Side-chain swaps in a minibinder against an N-acetyltransferase domain

A tryptophan set in a loop, just ahead of a glutamate, is the most distinctive residue of this site on an N-acetyltransferase domain-containing protein. All structures and binding effects described here are computed from modelled interfaces, and none is measured.

Target sequence: MRAQRADDAEALHEAFGDEATMRWWSSAPHATLDETRTYLSTRTDQPGQRGWVMTVKGTDRAIGTVWAGERRAGVSEIGYMLVPGAARQGYAREGVSRLLDLLFSEEGHRRVFADTDPDNASSNALLTRLGFTLEGRLRAEWETHIGVRDTLLWGLLAEEWTSR

Starting binder sequence: RSPAFARIVEHARVNRNGDSTVRELAAAYRRASEAERRVIRDGFRTGDFSAAGPPPRSMREFHQILTLLARLLLAVGEVD

That tryptophan is the target's W142. The site also includes the S26–S27 loop, a helical stretch from D34 to Y39, and strand residues W67, E77 and D115. The 80-residue binder meets it mainly through helix 4. Every swap is in the binder and is judged against the current lead, initially the starting design.

Trial 1. The M59N/L74K variant is predicted to lose much of its affinity. On helix 4, M59 lies against the target's W67, A68, E77 and I78, and L74 against its D34, E35 and T38. The variant cannot be placed reliably, plausibly because polar side chains replace hydrophobic packing at both positions.

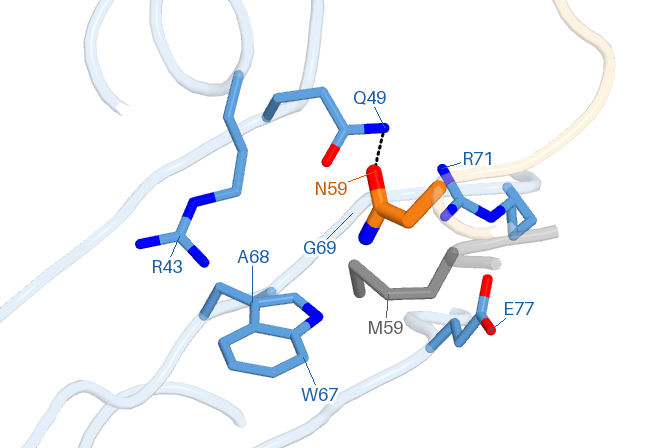
M59N near the target's Q49, W67 and E77, with the old side chain gray, the new one orange and target residues blue. Only one of the repeated predictions is pictured each time, with dashes for its possible hydrogen bonds; the description keeps to bonds found in a majority of the models.

Trial 2. The predicted verdict on M59F/R60K is improved binding. F59 keeps the methionine's contacts, including a backbone hydrogen bond to the target's E77, and adds Q49 and G69. Next door, K60 still touches the target's S26 and W142 but lacks the arginine's salt bridge and hydrogen bond to D115. The broader aromatic packing may outweigh that loss. Both swaps enter the current lead.

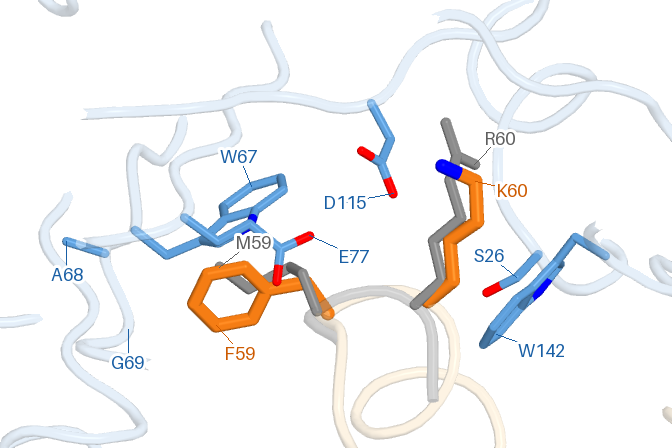
M59F/R60K with the target's S26, W67, E77, D115 and W142.

Trial 3. Introduced into the current lead, K60Q/L66Y produces a large loss in predicted binding. Glutamine removes a positive charge near the target's D115, while tyrosine may crowd the spot where L66, also on helix 4, meets the target's Y39 and T42. No dependable model of the complex emerges to separate these effects.

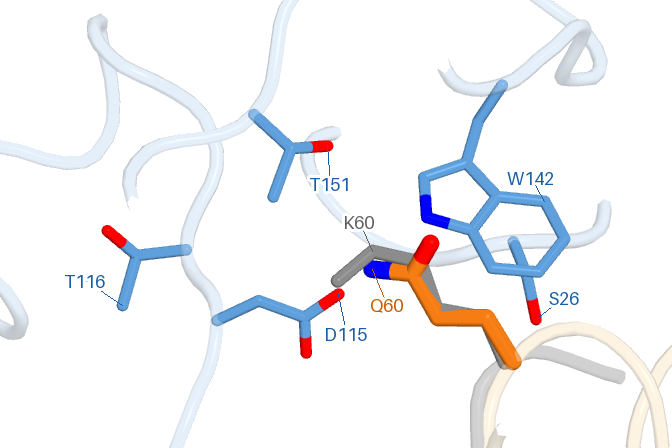
K60Q beside the target's S26, D115 and W142.

Trial 4. For V14H/E61F, predicted binding is steady. Position 14 on helix 1 only grazes the target's E143 with either side chain, and position 61 rests on the target's W142 as glutamate or phenylalanine. The aromatic ring gains no new partner, and the swaps are set aside.

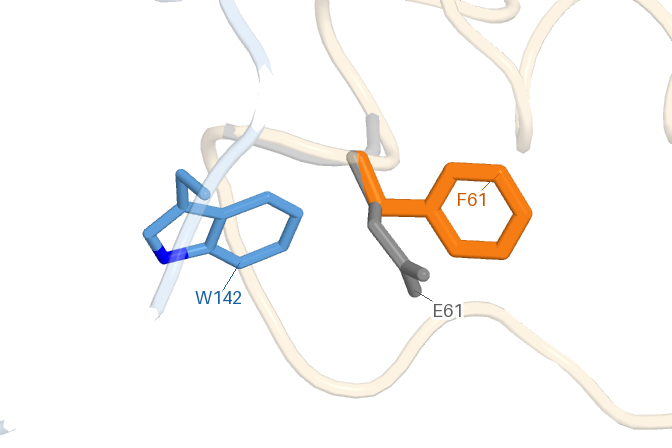
E61F with the target's W142.

Trial 5. The N15H/L74A variant is expected to bind far more weakly, and its placement is uncertain. The binder's loop residue N15 touches only T144, whereas L74 spans the target's D34, E35 and T38. Alanine probably cannot cover that surface, although the histidine may share the blame.

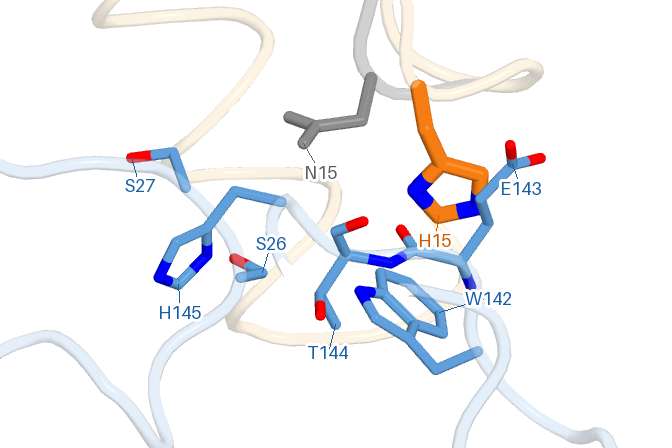
N15H, laid onto the earlier design's pose, near the target's E143, T144 and H145.

Trial 6. The computed verdict on F59L/L74F is sharply reduced binding, with no trustworthy binding geometry. Both positions stay hydrophobic, so shape seems to matter. Branched leucine may fit the target's W67 poorly, or the rigid ring at 74 may sit badly against its D34–T38 stretch.

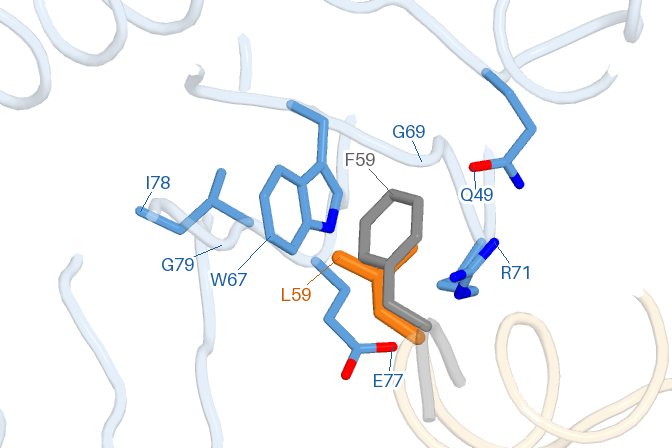
F59L with the target's Q49, W67 and E77.

Trial 7. In the current lead, A70S/R71T causes a steep predicted loss. On helix 4, A70 nestles against the target's T38 and Y39, and R71 forms a salt bridge with its E35. The new complex is unresolved, but threonine cannot supply that charge, and both replacements favor a helix less.

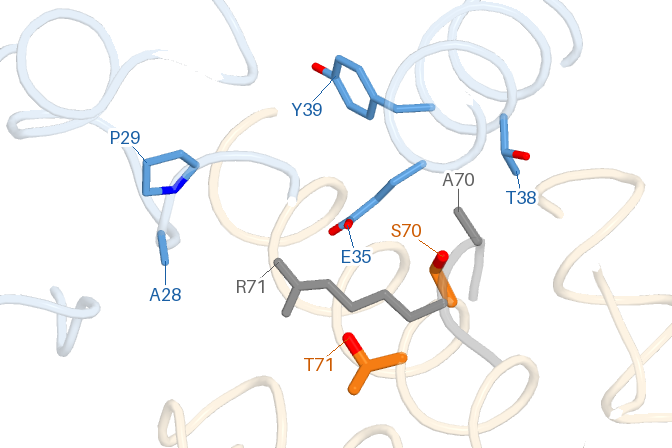
A70S/R71T facing the target's E35, T38 and Y39.

Trial 8. For N15Y/V79N, modelled binding is about the same. Y15 extends from the target's T144 to E143 and H145, hydrogen bonding to the H145 backbone. Near the binder's end, N79 adds a hydrogen bond to the target's T38, while L74 loses touch with that residue. The extra contacts bring no net benefit, and neither swap is kept.

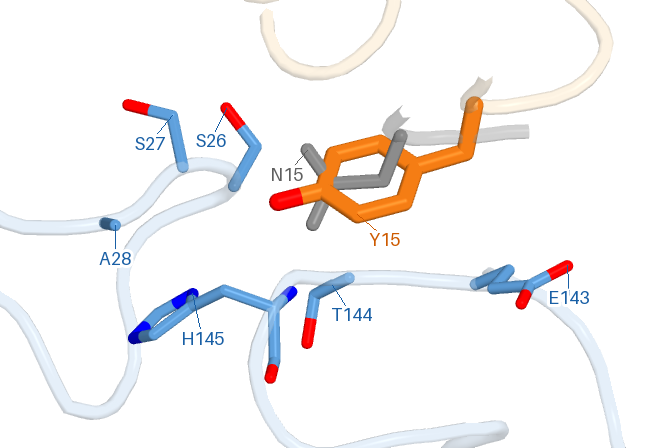
N15Y beside the target's E143, T144 and H145.

Trial 9. The V14H/H63V variant is predicted to suffer a large drop in affinity, and it finds no clear position on the target. H63, on helix 4, contacts the target's W25, S26, S27 and Y39 and hydrogen bonds to the last two, which a valine side chain cannot do. Since V14H was tolerated in trial 4, H63V is the likelier cause.

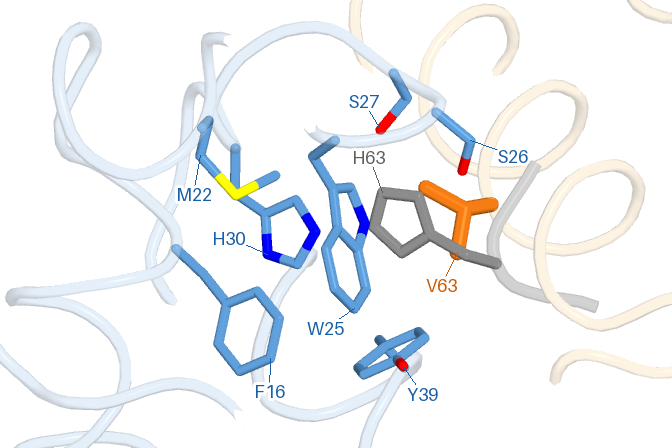
H63V among the target's W25, S26, S27 and Y39.

Trial 10. The predicted verdict on K60R/Q64E is reduced binding. R60 restores the salt bridge to the target's D115 and adds a hydrogen bond to T151. A helical turn away, E64 still touches the target's S26 but loses the glutamine's hydrogen bonds to the S26 and E143 backbone. Glutamate cannot donate to backbone carbonyls and brings negative charge near E143, which may explain the loss.

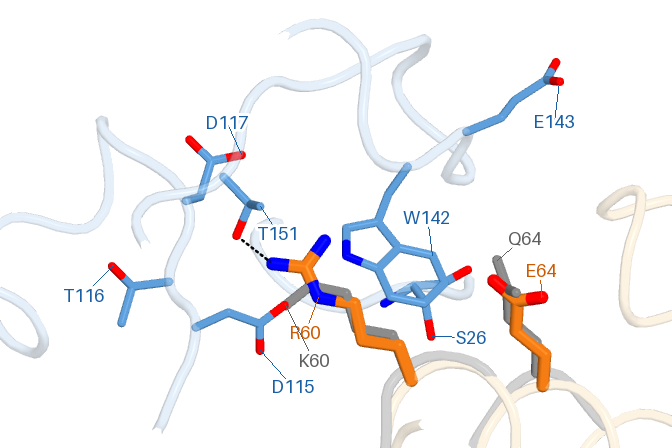
K60R/Q64E with the target's S26, D115, E143 and T151.

Trial 11. Placed in the current lead, F59A/K60Y lowers computed binding severely. Alanine removes the ring that covers the target's W67, and tyrosine puts uncharged bulk where lysine lies against its S26 and W142. Either could explain why no convincing complex forms in the model.

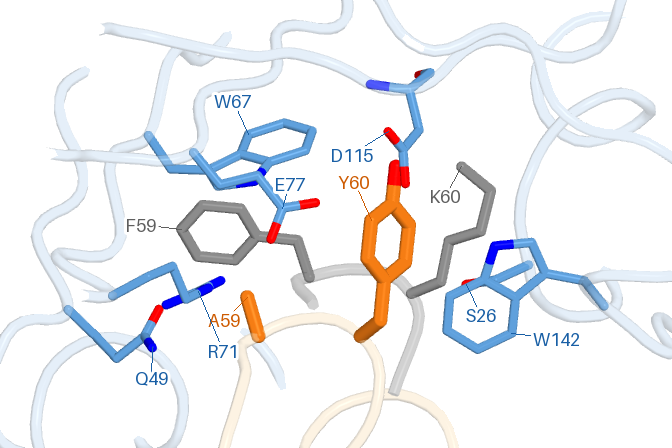
F59A/K60Y with the target's S26, W67, D115 and W142.

Trial 12. For R45L/T46S, expected binding is essentially level. On helix 3, position 45 bonds to the target's R43 backbone to backbone, which leucine preserves, and position 46 only brushes the target's T42, R43 and Q46 in either form. L74 loses contact with the target's E35 and T38, without evident cost. The current lead stands.

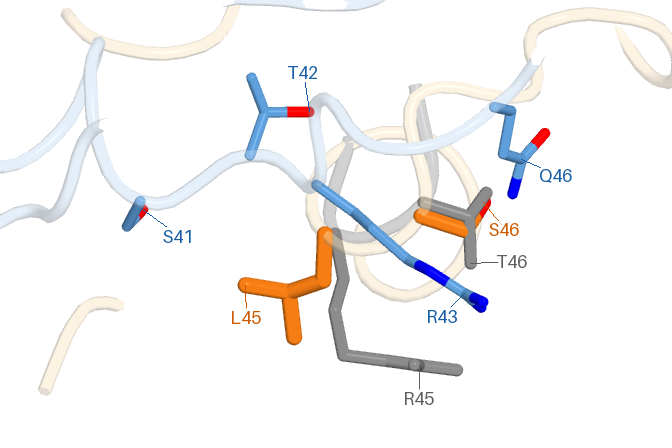
R45L/T46S near the target's T42, R43 and Q46.

Trial 13. The H11A/Q64R variant is predicted to gain affinity. Position 11 on helix 1 has no lasting target contact before or after. R64 keeps the hydrogen bonds to the target's S26 and E143 backbone and adds packing on W142, though binder N15 leaves T144. A long, positive hydrogen-bond donor plausibly suits this aromatic and acidic loop, but an indirect effect of A11 remains possible. Both swaps are carried forward.

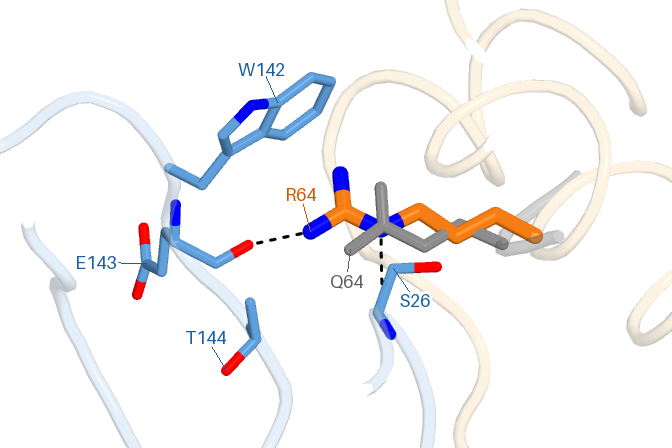
Q64R with the target's S26, W142 and E143.

Trial 14. The modelled verdict on F59I/H63Y is greatly reduced binding, with no reliable docked arrangement. In the current lead, F59 lies on the target's Q49 and W67, while H63 sits among its F16, W25 and Y39. Isoleucine may lack the reach for the first site, and tyrosine may be too large to keep the histidine's hydrogen bonds at the second.

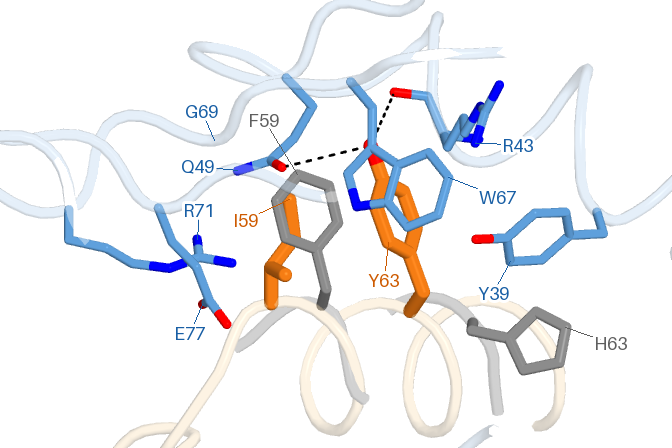
F59I/H63Y with the target's Y39, Q49, W67 and E77.

Trial 15. Added to the current lead, F44M/S58Y produces no net change in predicted binding. M44 on helix 3 keeps the contacts with the target's T38 and T42 and adds Y39, while loop residue Y58 touches the target's W142 as serine did. Binder R57 gains a backbone hydrogen bond to the target's R71, but L74 and V79 leave T38. These shifts may cancel, and the pair is dropped.

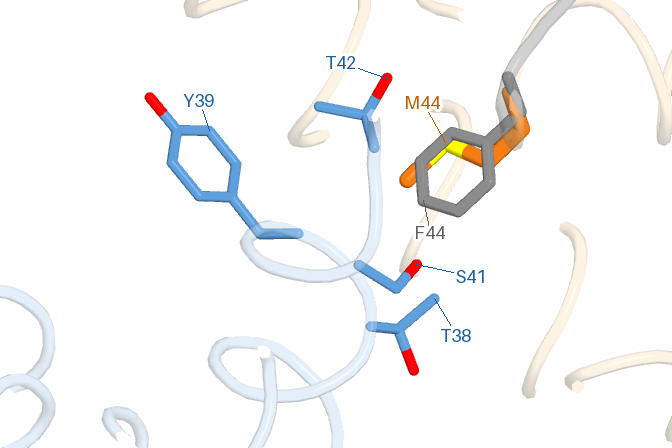
F44M beside the target's T38, Y39 and T42.

Trial 16. For F62E/L74D, predicted binding is far lower, and the binder's placement is doubtful. Glutamate removes the helix 4 ring that rests on the target's Q49. Aspartate puts negative charge beside the target's D34 and E35, so repulsion may compound the lost packing.

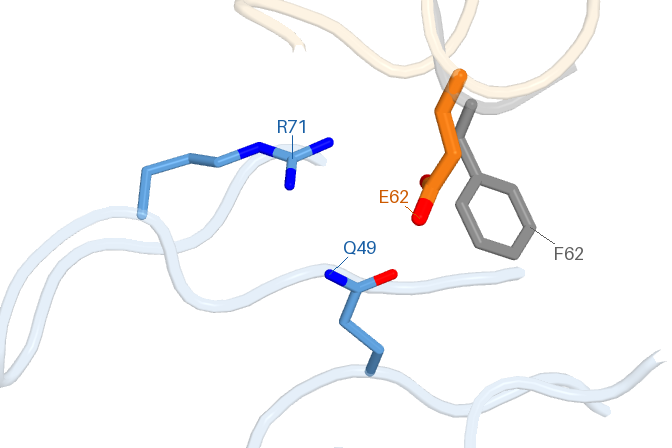
F62E near the target's Q49 and R71.

Trial 17. The N17I/V79A variant is expected to gain affinity. Loop residue N17 only skims the target's S27, whereas I17 settles against it, and binder H63 regains contact with the target's S26. A79 touches the target's T38 as valine did. Closer packing on the serine loop is a plausible cause, though neither swap is tested alone. Both are kept.

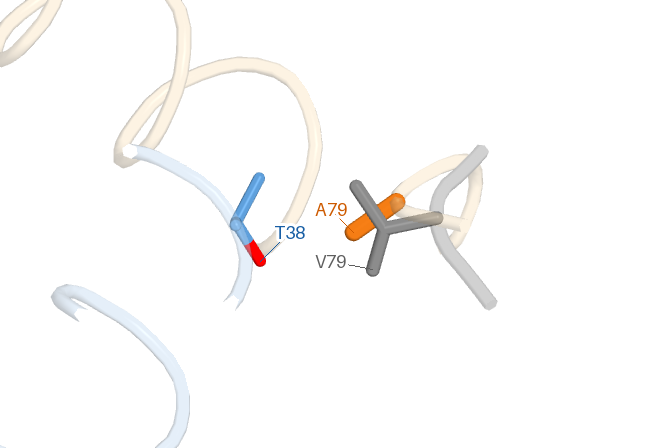
V79A with the target's T38.

The best design overall comes from trial 17 and carries H11A/N17I/M59F/R60K/Q64R/V79A. It is predicted to bind far better than the start, through a confidently modelled interface in which K60 now forms a salt bridge with the target's D115.

Final binder sequence: RSPAFARIVEAARVNRIGDSTVRELAAAYRRASEAERRVIRDGFRTGDFSAAGPPPRSFKEFHRILTLLARLLLAVGEAD

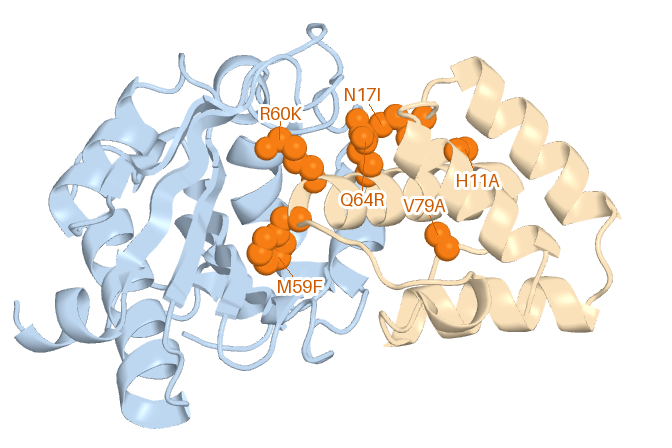
The final complex, target pale blue and binder pale orange, with side chains that differ from the start as orange spheres.

The predictions favor an interface carried by binder helix 4, although paired swaps make each preference an inference. They favor phenylalanine at 59 against the target's Q49 and W67, a positive side chain at 60 near its D115, histidine at 63 bonding to its S27 and Y39, and arginine at 64 beside its W142 and E143. Binder F62, L66, A70, R71 and L74 appear best retained, and isoleucine at 17 seems to suit the target's S27. Positions 14, 45, 46, 58 and 61 tolerate the changes tried. The models argue against small or branched side chains at 59, uncharged ones at 60, valine or tyrosine at 63, and acids at 62, 64 or 74, and every variant that replaces L74 is predicted to bind far more weakly.